# Designing a minibinder for an HPt domain-containing protein

The target is an HPt domain-containing protein from a Chitinophagaceae bacterium.

Target sequence: MSYNFNPRIDRDFIISMYEEDYPYIAEVFSTTYNQLEPELQLLKQTYFKNDLEATRRLVHKLKPAYGFVGLKEIEALCQDFENRCQTATTTSDLSASFHALMPALEEGCDIIKQEIEKLTAYKP

Starting binder: MSEEDKETLELALELLREALEKAKKEGDEESVKKAEEAIKKLPKAFESGLPTVPAMAKLPARRVLKRPDLSAEKIIELFENVAKYYN

All structures and binding effects here come from computation, not measurement.

## 1. K74I and V82I

Problem: In binder helix 4, Lys74 hydrogen-bonds to the backbone of target Ser16 and Met17, while Val82 grazes target Phe68. Would K74I with V82I likely compromise the binder's hold?

Solution: Yes, the predicted hold weakens, so the starting design remains the baseline. The candidate cannot be placed reliably on the target, leaving its contacts unknown. An isoleucine side chain cannot make lysine's hydrogen bonds, but either change could be responsible.

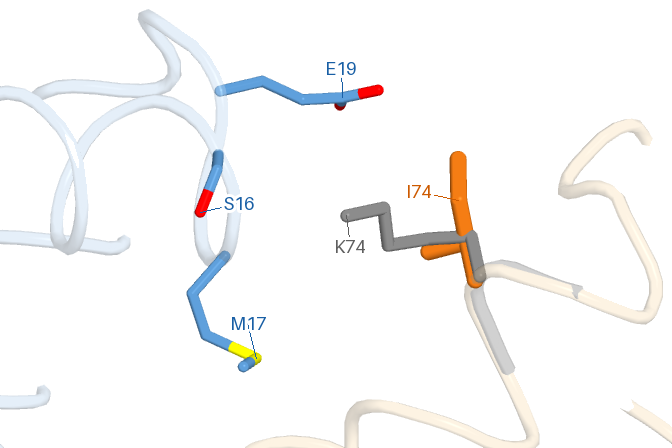
K74I overlaid on the baseline pose, with the old side chain gray, the new one orange, and target Ser16, Met17 and Glu19 blue. These views use one predicted model apiece and draw its polar contacts as dashes; a bond that most other predictions lack is treated as absent in the text.

## 2. L59M and N87L

Problem: Leu59 in binder helix 3 rests against target Tyr24, Glu27, Val28 and Thr31; the binder's terminal Asn87 has no stable contact. Is there any binding benefit from L59M with N87L?

Solution: None; the pair is a predicted liability and is dropped. Met59 meets the same four residues, and Leu87 brushes target His60. These contacts do not explain the loss.

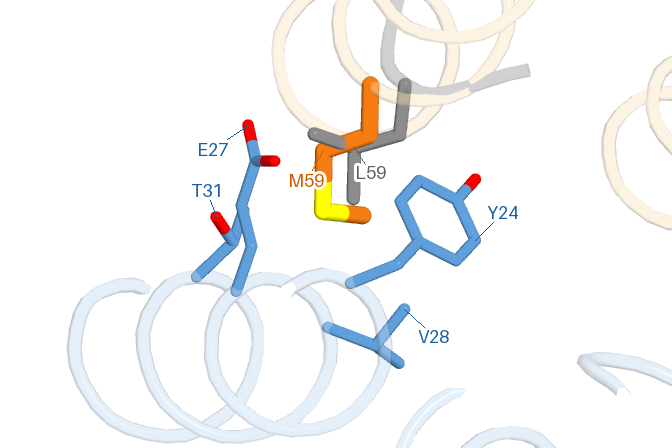
L59M beside target Tyr24, Glu27, Val28 and Thr31.

## 3. R63Y and Y85F

Problem: Arg63 in binder helix 3 forms salt bridges with target Glu19 and Asp21, hydrogen-bonds to Tyr18's backbone and leans on Tyr24. Binder loop residue Tyr85 covers target Pro64 and Phe68. How should R63Y with Y85F rank against the baseline?

Solution: About level in predicted binding, so neither is kept. Tyr63 hydrogen-bonds to target Glu19 and still meets Asp21 and Tyr24, while Phe85 adds target Ala65. New contacts here and along helix 3 may offset the lost salt bridges.

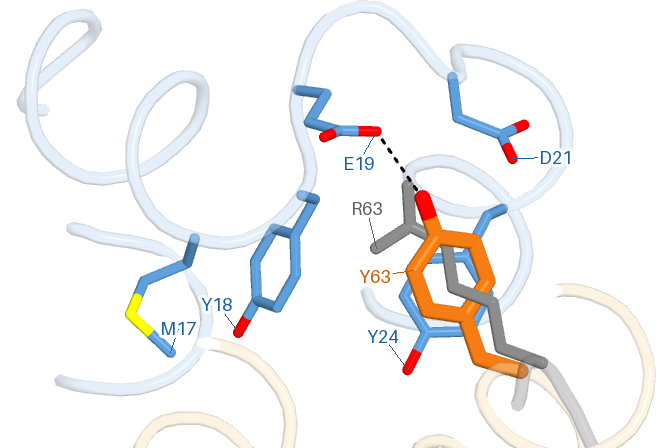
R63Y among target Tyr18, Glu19, Asp21 and Tyr24.

## 4. R67A

Problem: Binder loop residue Arg67 also pairs with target Glu19 and Asp21. Is the binder worse after R67A?

Solution: No, it is predicted to bind about the same, and the baseline stands. Ala67 makes no lasting contact. The lost salt bridges may be dispensable because binder Arg63 already engages both acids.

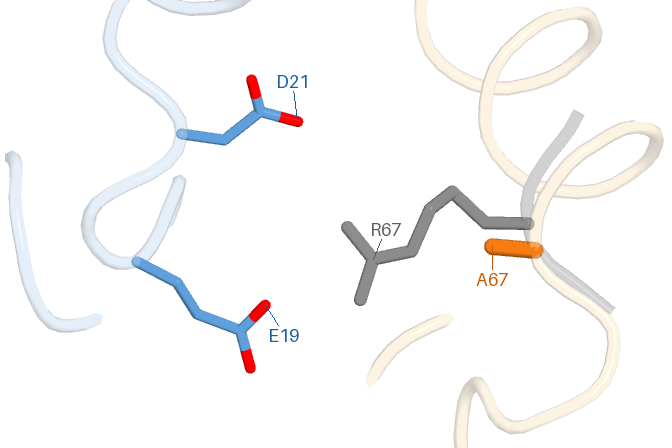
R67A near target Glu19 and Asp21.

## 5. L70Y and L78A

Problem: Binder loop residue Leu70 skims target Glu19, and Leu78 in binder helix 4 nestles against target Met17 and Tyr18. Were the binder to carry L70Y and L78A, how would it fare?

Solution: Likely worse than the baseline, which stays. Tyr70 remains marginal, while Ala78 loses touch with the target. Lost hydrophobic packing is a plausible cause, though the changes are not tested separately.

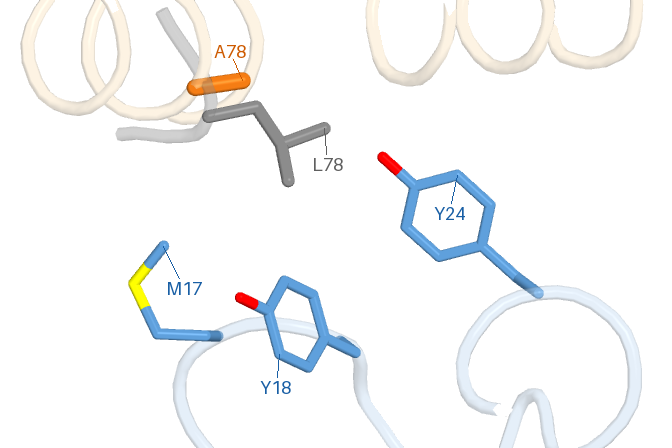
L78A beside target Met17, Tyr18 and Tyr24.

## 6. R63K

Problem: Binder Arg63 engages target Tyr18, Glu19, Asp21 and Tyr24. Would R63K likely compromise the hold?

Solution: Unlikely; the hold is predicted to tighten, and this candidate becomes the baseline. Lys63 keeps both salt bridges and the Tyr24 contact but gives up the backbone bond, while binder Asn81 gains a hydrogen bond to target Tyr18. The smaller charged group may let neighbors settle differently while preserving the ion pairs.

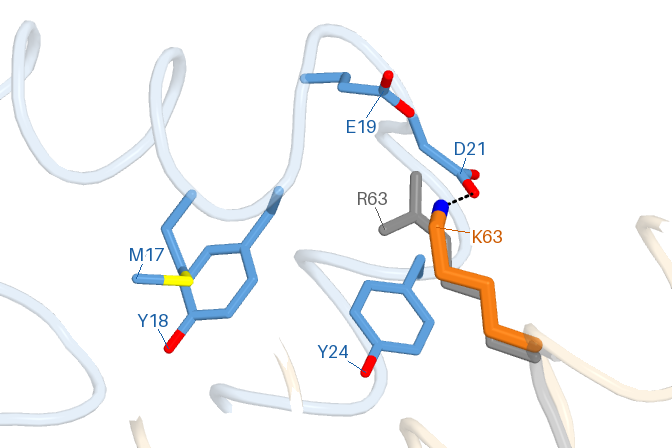
R63K among target Tyr18, Glu19, Asp21 and Tyr24.

## 7. N87D

Problem: In this baseline, the binder's terminal Asn87 lightly touches target His60. Does N87D bring any binding benefit?

Solution: Neither benefit nor harm is predicted, and the change is set aside. Asp87 touches His60 just as lightly, probably too little for its charge to matter.

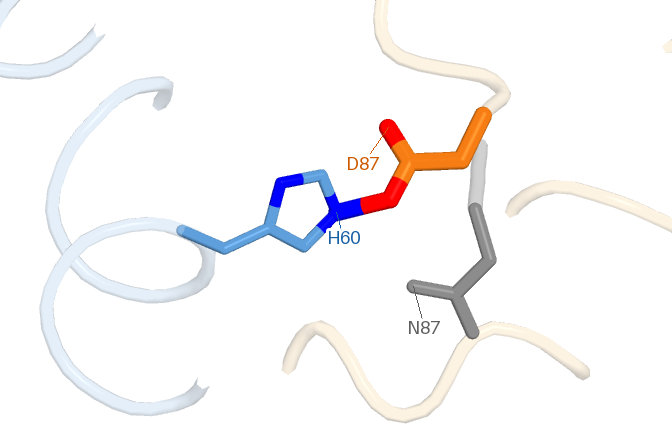
N87D near target His60.

## 8. P60I and K63R

Problem: In binder helix 3, Pro60 grazes target Tyr24, while Lys63 rests on that ring and pairs with target Glu19 and Asp21. Where should P60I with K63R rank?

Solution: Above the baseline in predicted binding, so both carry forward. Arg63 regains its bond to target Tyr18, Ile60 only brushes target Met17 and Tyr24, and binder Leu59 gains a backbone hydrogen bond to Tyr24.

With arginine restored, P60I is the sole difference from the start, so the advance over that design points to isoleucine. Proline constrains a helical backbone, and removing it may seat helix 3 better.

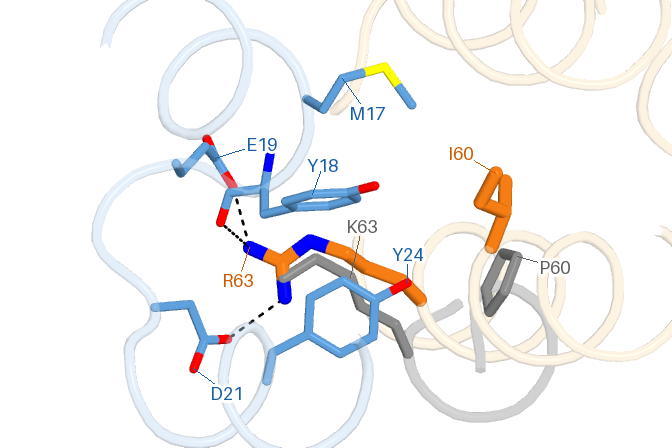
P60I and K63R with target Met17, Tyr18, Glu19, Asp21 and Tyr24.

## 9. T52L and M56Q

Problem: In binder helix 3, Thr52 now lies against target Pro64, Ala65 and Phe68, and Met56 against target Tyr18, Val28 and Phe68. Is the binder worse after T52L and M56Q?

Solution: No, it is predicted to bind better and becomes the baseline. Leu52 spans target Thr31, Thr32, Gln35, Ala65 and Phe68, while Gln56 retains only Phe68. Binder Leu50 and Pro51 also pick up target Lys61. Leucine plausibly fills the space between target helices more fully, although neither change can take sole credit.

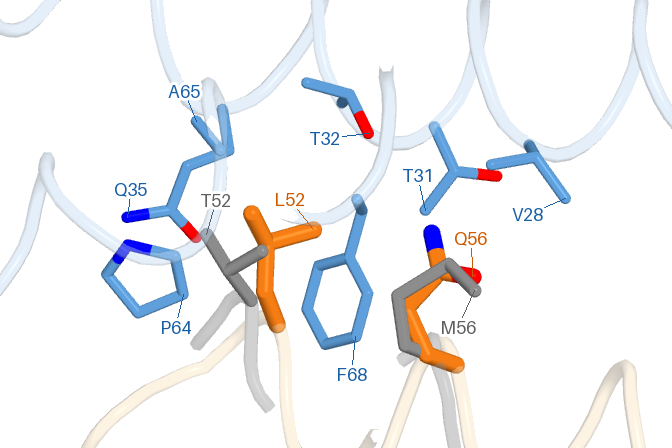
T52L and M56Q with target Val28, Thr31, Thr32, Gln35, Ala65 and Phe68.

## 10. L78F

Problem: Binder Leu78 sits against target Met17 and Tyr18. How would a binder carrying L78F fare?

Solution: Likely far worse than the baseline, so leucine stays. Phe78 contacts Met17 but loses Tyr18. Both side chains are hydrophobic, which suggests that the broad, rigid ring has an unsuitable shape for this site.

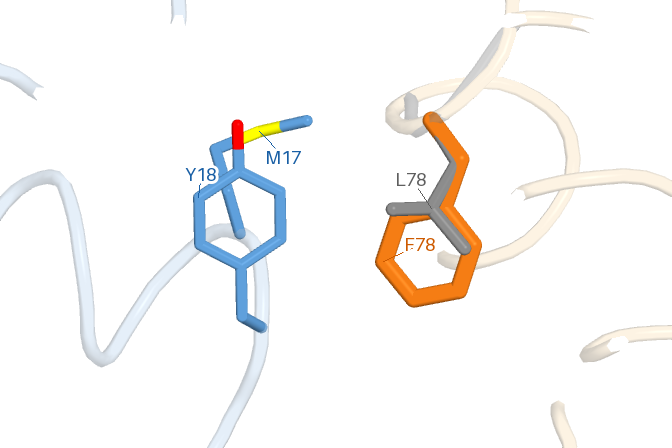
L78F beside target Met17 and Tyr18.

## 11. L52V and L59Q

Problem: Binder Leu52 bridges target Thr31, Thr32, Gln35, Ala65 and Phe68; binder Leu59 covers target Tyr24, Glu27, Val28 and Thr31. Would L52V with L59Q likely compromise the hold?

Solution: Yes, severely in the prediction, and both are discarded. Val52 reaches only Gln35 and Phe68. Gln59 keeps Glu27 and hydrogen-bonds to Thr31 but leaves Tyr24 and Val28. One polar bond probably cannot repay the packing lost at two positions.

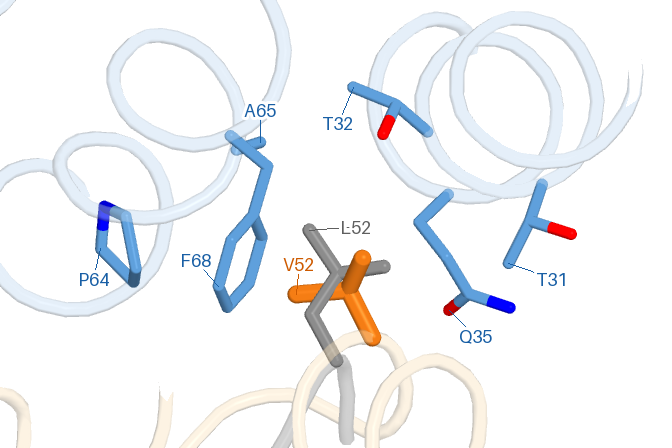
L52V facing target Thr31, Thr32, Gln35, Ala65 and Phe68.

## 12. Q56L and L78E

Problem: Binder Gln56 touches target Phe68, and binder Leu78 meets target Met17 and Tyr18. Is any binding benefit expected from Q56L with L78E?

Solution: None; the pair is a large predicted liability and is not kept. Leu56 adds target Thr31. Glu78 keeps Tyr18 and hydrogen-bonds to target Tyr24 but abandons Met17. Placing a charge in a hydrophobic patch may be costly, though Q56L could contribute too.

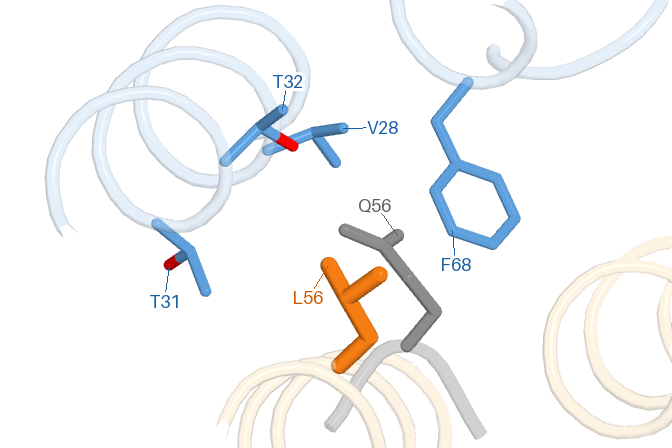
Q56L near target Val28, Thr31, Thr32 and Phe68.

## 13. Q56V

Problem: Binder Gln56 has target Phe68 as its only steady partner. How should Q56V rank against the baseline?

Solution: Far below it in predicted binding, so glutamine stays. Val56 still meets Phe68, and binder Lys74 even gains a hydrogen bond to target Ser16, so the contacts leave the loss unexplained. Valine branches close to the backbone and may suit helix 3 poorly.

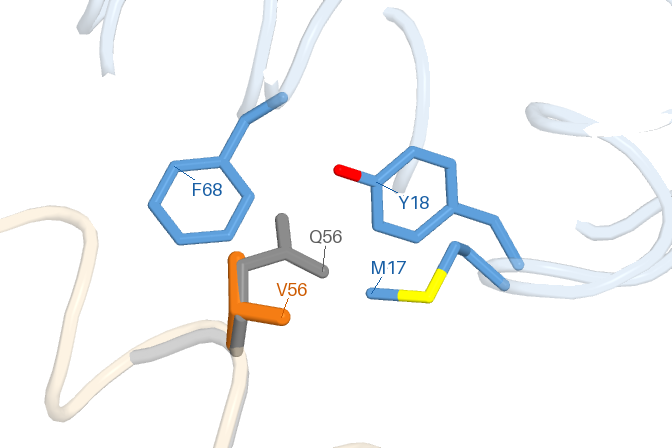
Q56V with target Met17, Tyr18 and Phe68, the baseline binder overlaid on the candidate's pose.

## 14. P51S and K74S

Problem: Pro51 in binder helix 3 rests on target Gln35 and Lys61, while binder Lys74 hydrogen-bonds to the backbone of target Ser16. Is the binder worse after P51S and K74S?

Solution: Yes, it is predicted to bind much worse, and the baseline stands. Ser51 trades proline's packing for a hydrogen bond to Gln35, and Ser74 has no stable partner. Serine may be too small for either role, but the two effects cannot be separated.

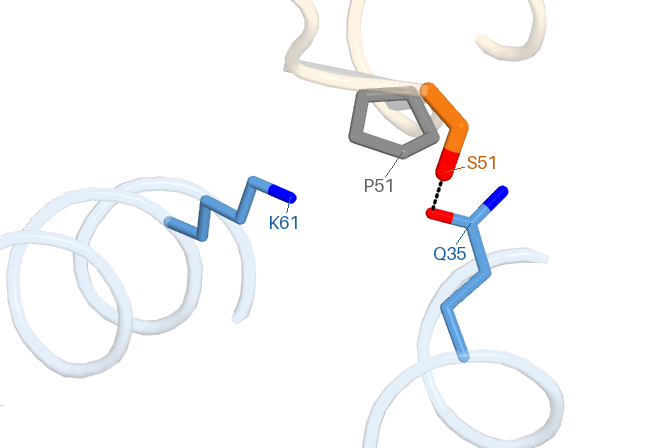
P51S beside target Gln35 and Lys61.

## 15. Q56D

Problem: Binder Gln56 contacts target Phe68, one helical turn from binder Leu52. Were the binder to carry Q56D, how would it fare?

Solution: Likely far worse, so the change is dropped. Asp56 still touches Phe68, but Leu52 loses target Thr31, Thr32 and Phe68. The short, charged side chain may shift the helix away from this largely nonpolar surface, disturbing its neighbor's fit.

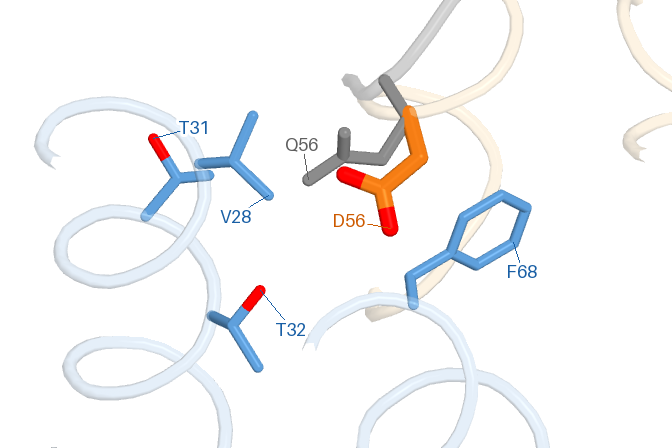
Q56D near target Val28, Thr31, Thr32 and Phe68.

## 16. L52I and R63G

Problem: Binder Leu52 reaches from target Thr31, Thr32 and Gln35 to Ala65 and Phe68, while binder Arg63 engages target Tyr18, Glu19, Asp21 and Tyr24. Would L52I with R63G likely compromise the hold?

Solution: Yes, the predicted hold weakens greatly, and neither is kept. Ile52 retains only Gln35, adding a backbone hydrogen bond to it, and Gly63 merely skims Tyr24. Lost packing, lost salt bridges and glycine's tendency to loosen helices could all contribute.

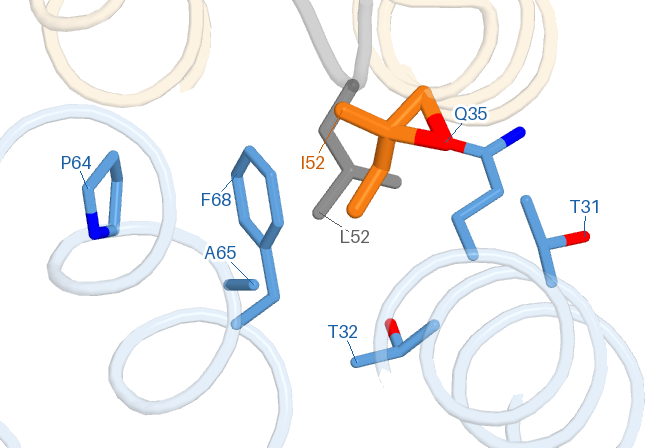
L52I facing target Thr31, Thr32, Gln35, Ala65 and Phe68.

## 17. V82I

Problem: Val82 in binder helix 4 now rests against target Phe68. Is there any binding benefit from V82I alone?

Solution: None; it is a predicted liability, so valine stays. Ile82 meets the same ring, and the contacts give no clear cause. Its extra carbon may crowd an already filled space.

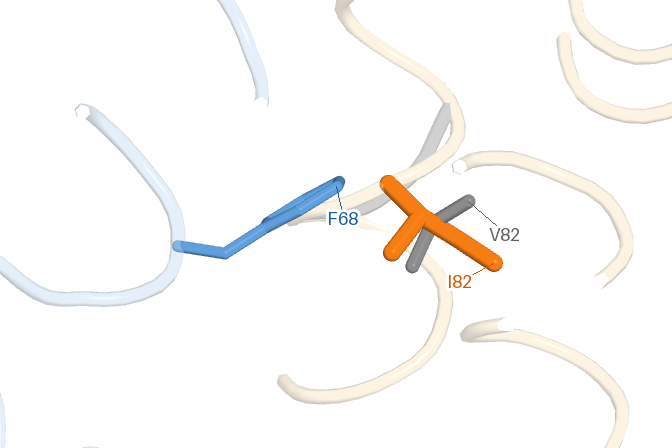
V82I beside target Phe68.

## 18. I60W and E77D

Problem: Binder Ile60 grazes target Tyr24, and Glu77 in binder helix 4 brushes target Ser16 and Met17. Where should I60W with E77D rank?

Solution: Far below the baseline in predicted binding; both are discarded. Trp60 presses against target Tyr18, Tyr24 and Val28, and Asp77 only skims Met17. Meanwhile, binder Leu52 loses target Thr31 and Thr32. The bulky ring may prop helix 3 away from the target, though E77D could share the cost.

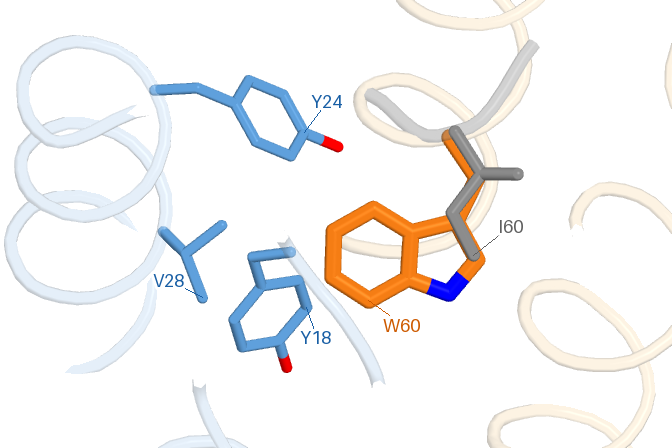
I60W among target Tyr18, Tyr24 and Val28.

## 19. L52I and L59F

Problem: Binder Leu52 contacts target Thr31, Thr32, Gln35, Ala65 and Phe68, while binder Leu59 meets target Tyr24, Glu27, Val28 and Thr31. Is the binder worse after L52I and L59F?

Solution: Yes, predicted binding is much worse, and the baseline stays. Ile52 now meets target Val28, Thr31 and Phe68, and Phe59 meets target Tyr18 and Tyr24. Binder Arg63 loses its contacts with both tyrosines. The altered shapes seem to displace helix 3 despite remaining hydrophobic.

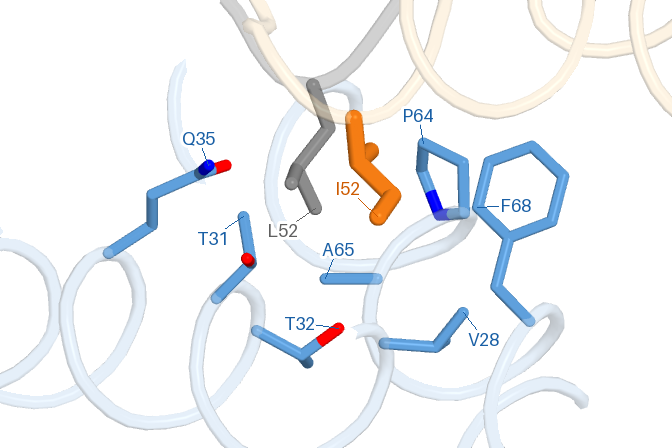
L52I with target Val28, Thr31, Gln35 and Phe68.

## What this target wants from a binder

The best design is candidate 9, which carries T52L, M56Q and P60I. It has a confidently modelled interface and is predicted to bind far better than the start.

Final binder: MSEEDKETLELALELLREALEKAKKEGDEESVKKAEEAIKKLPKAFESGLPLVPAQAKLIARRVLKRPDLSAEKIIELFENVAKYYN

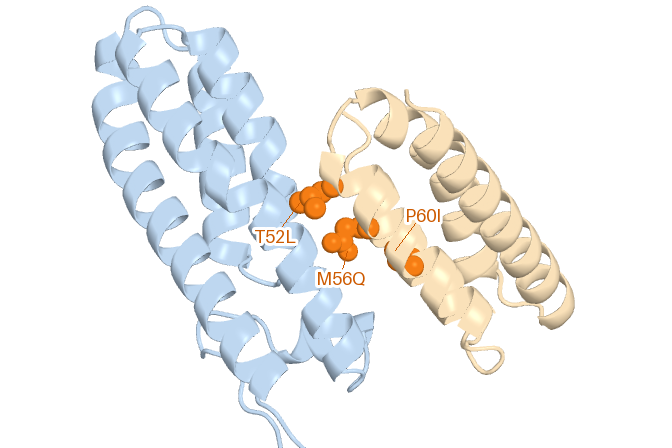
The final complex, with the target pale blue, the binder pale orange, and side chains that differ from the start as orange spheres.

The predictions favor three binder leucines: Leu52 between the target's Thr31 and Phe68 regions, Leu59 on target Tyr24 and Val28, and Leu78 on target Met17 and Tyr18. Every candidate replacing one fares worse, although only L78F tests this alone. Around target Phe68, they favor binder Gln56 over valine or aspartate, and Val82 over isoleucine. At binder position 60, they prefer isoleucine to proline.

Facing target Glu19 and Asp21, binder position 63 suits arginine or lysine, with tyrosine tolerated alongside Y85F. Binder Pro51 and Lys74 appear worth keeping, on evidence from paired changes, whereas positions 67 and 87 accept alanine and aspartate respectively.

The predictions disfavor candidates that add bulky rings or acidic groups to the central packing surface, or shorten the side chains that fill it. A change is most promising when it leaves its neighbors well seated.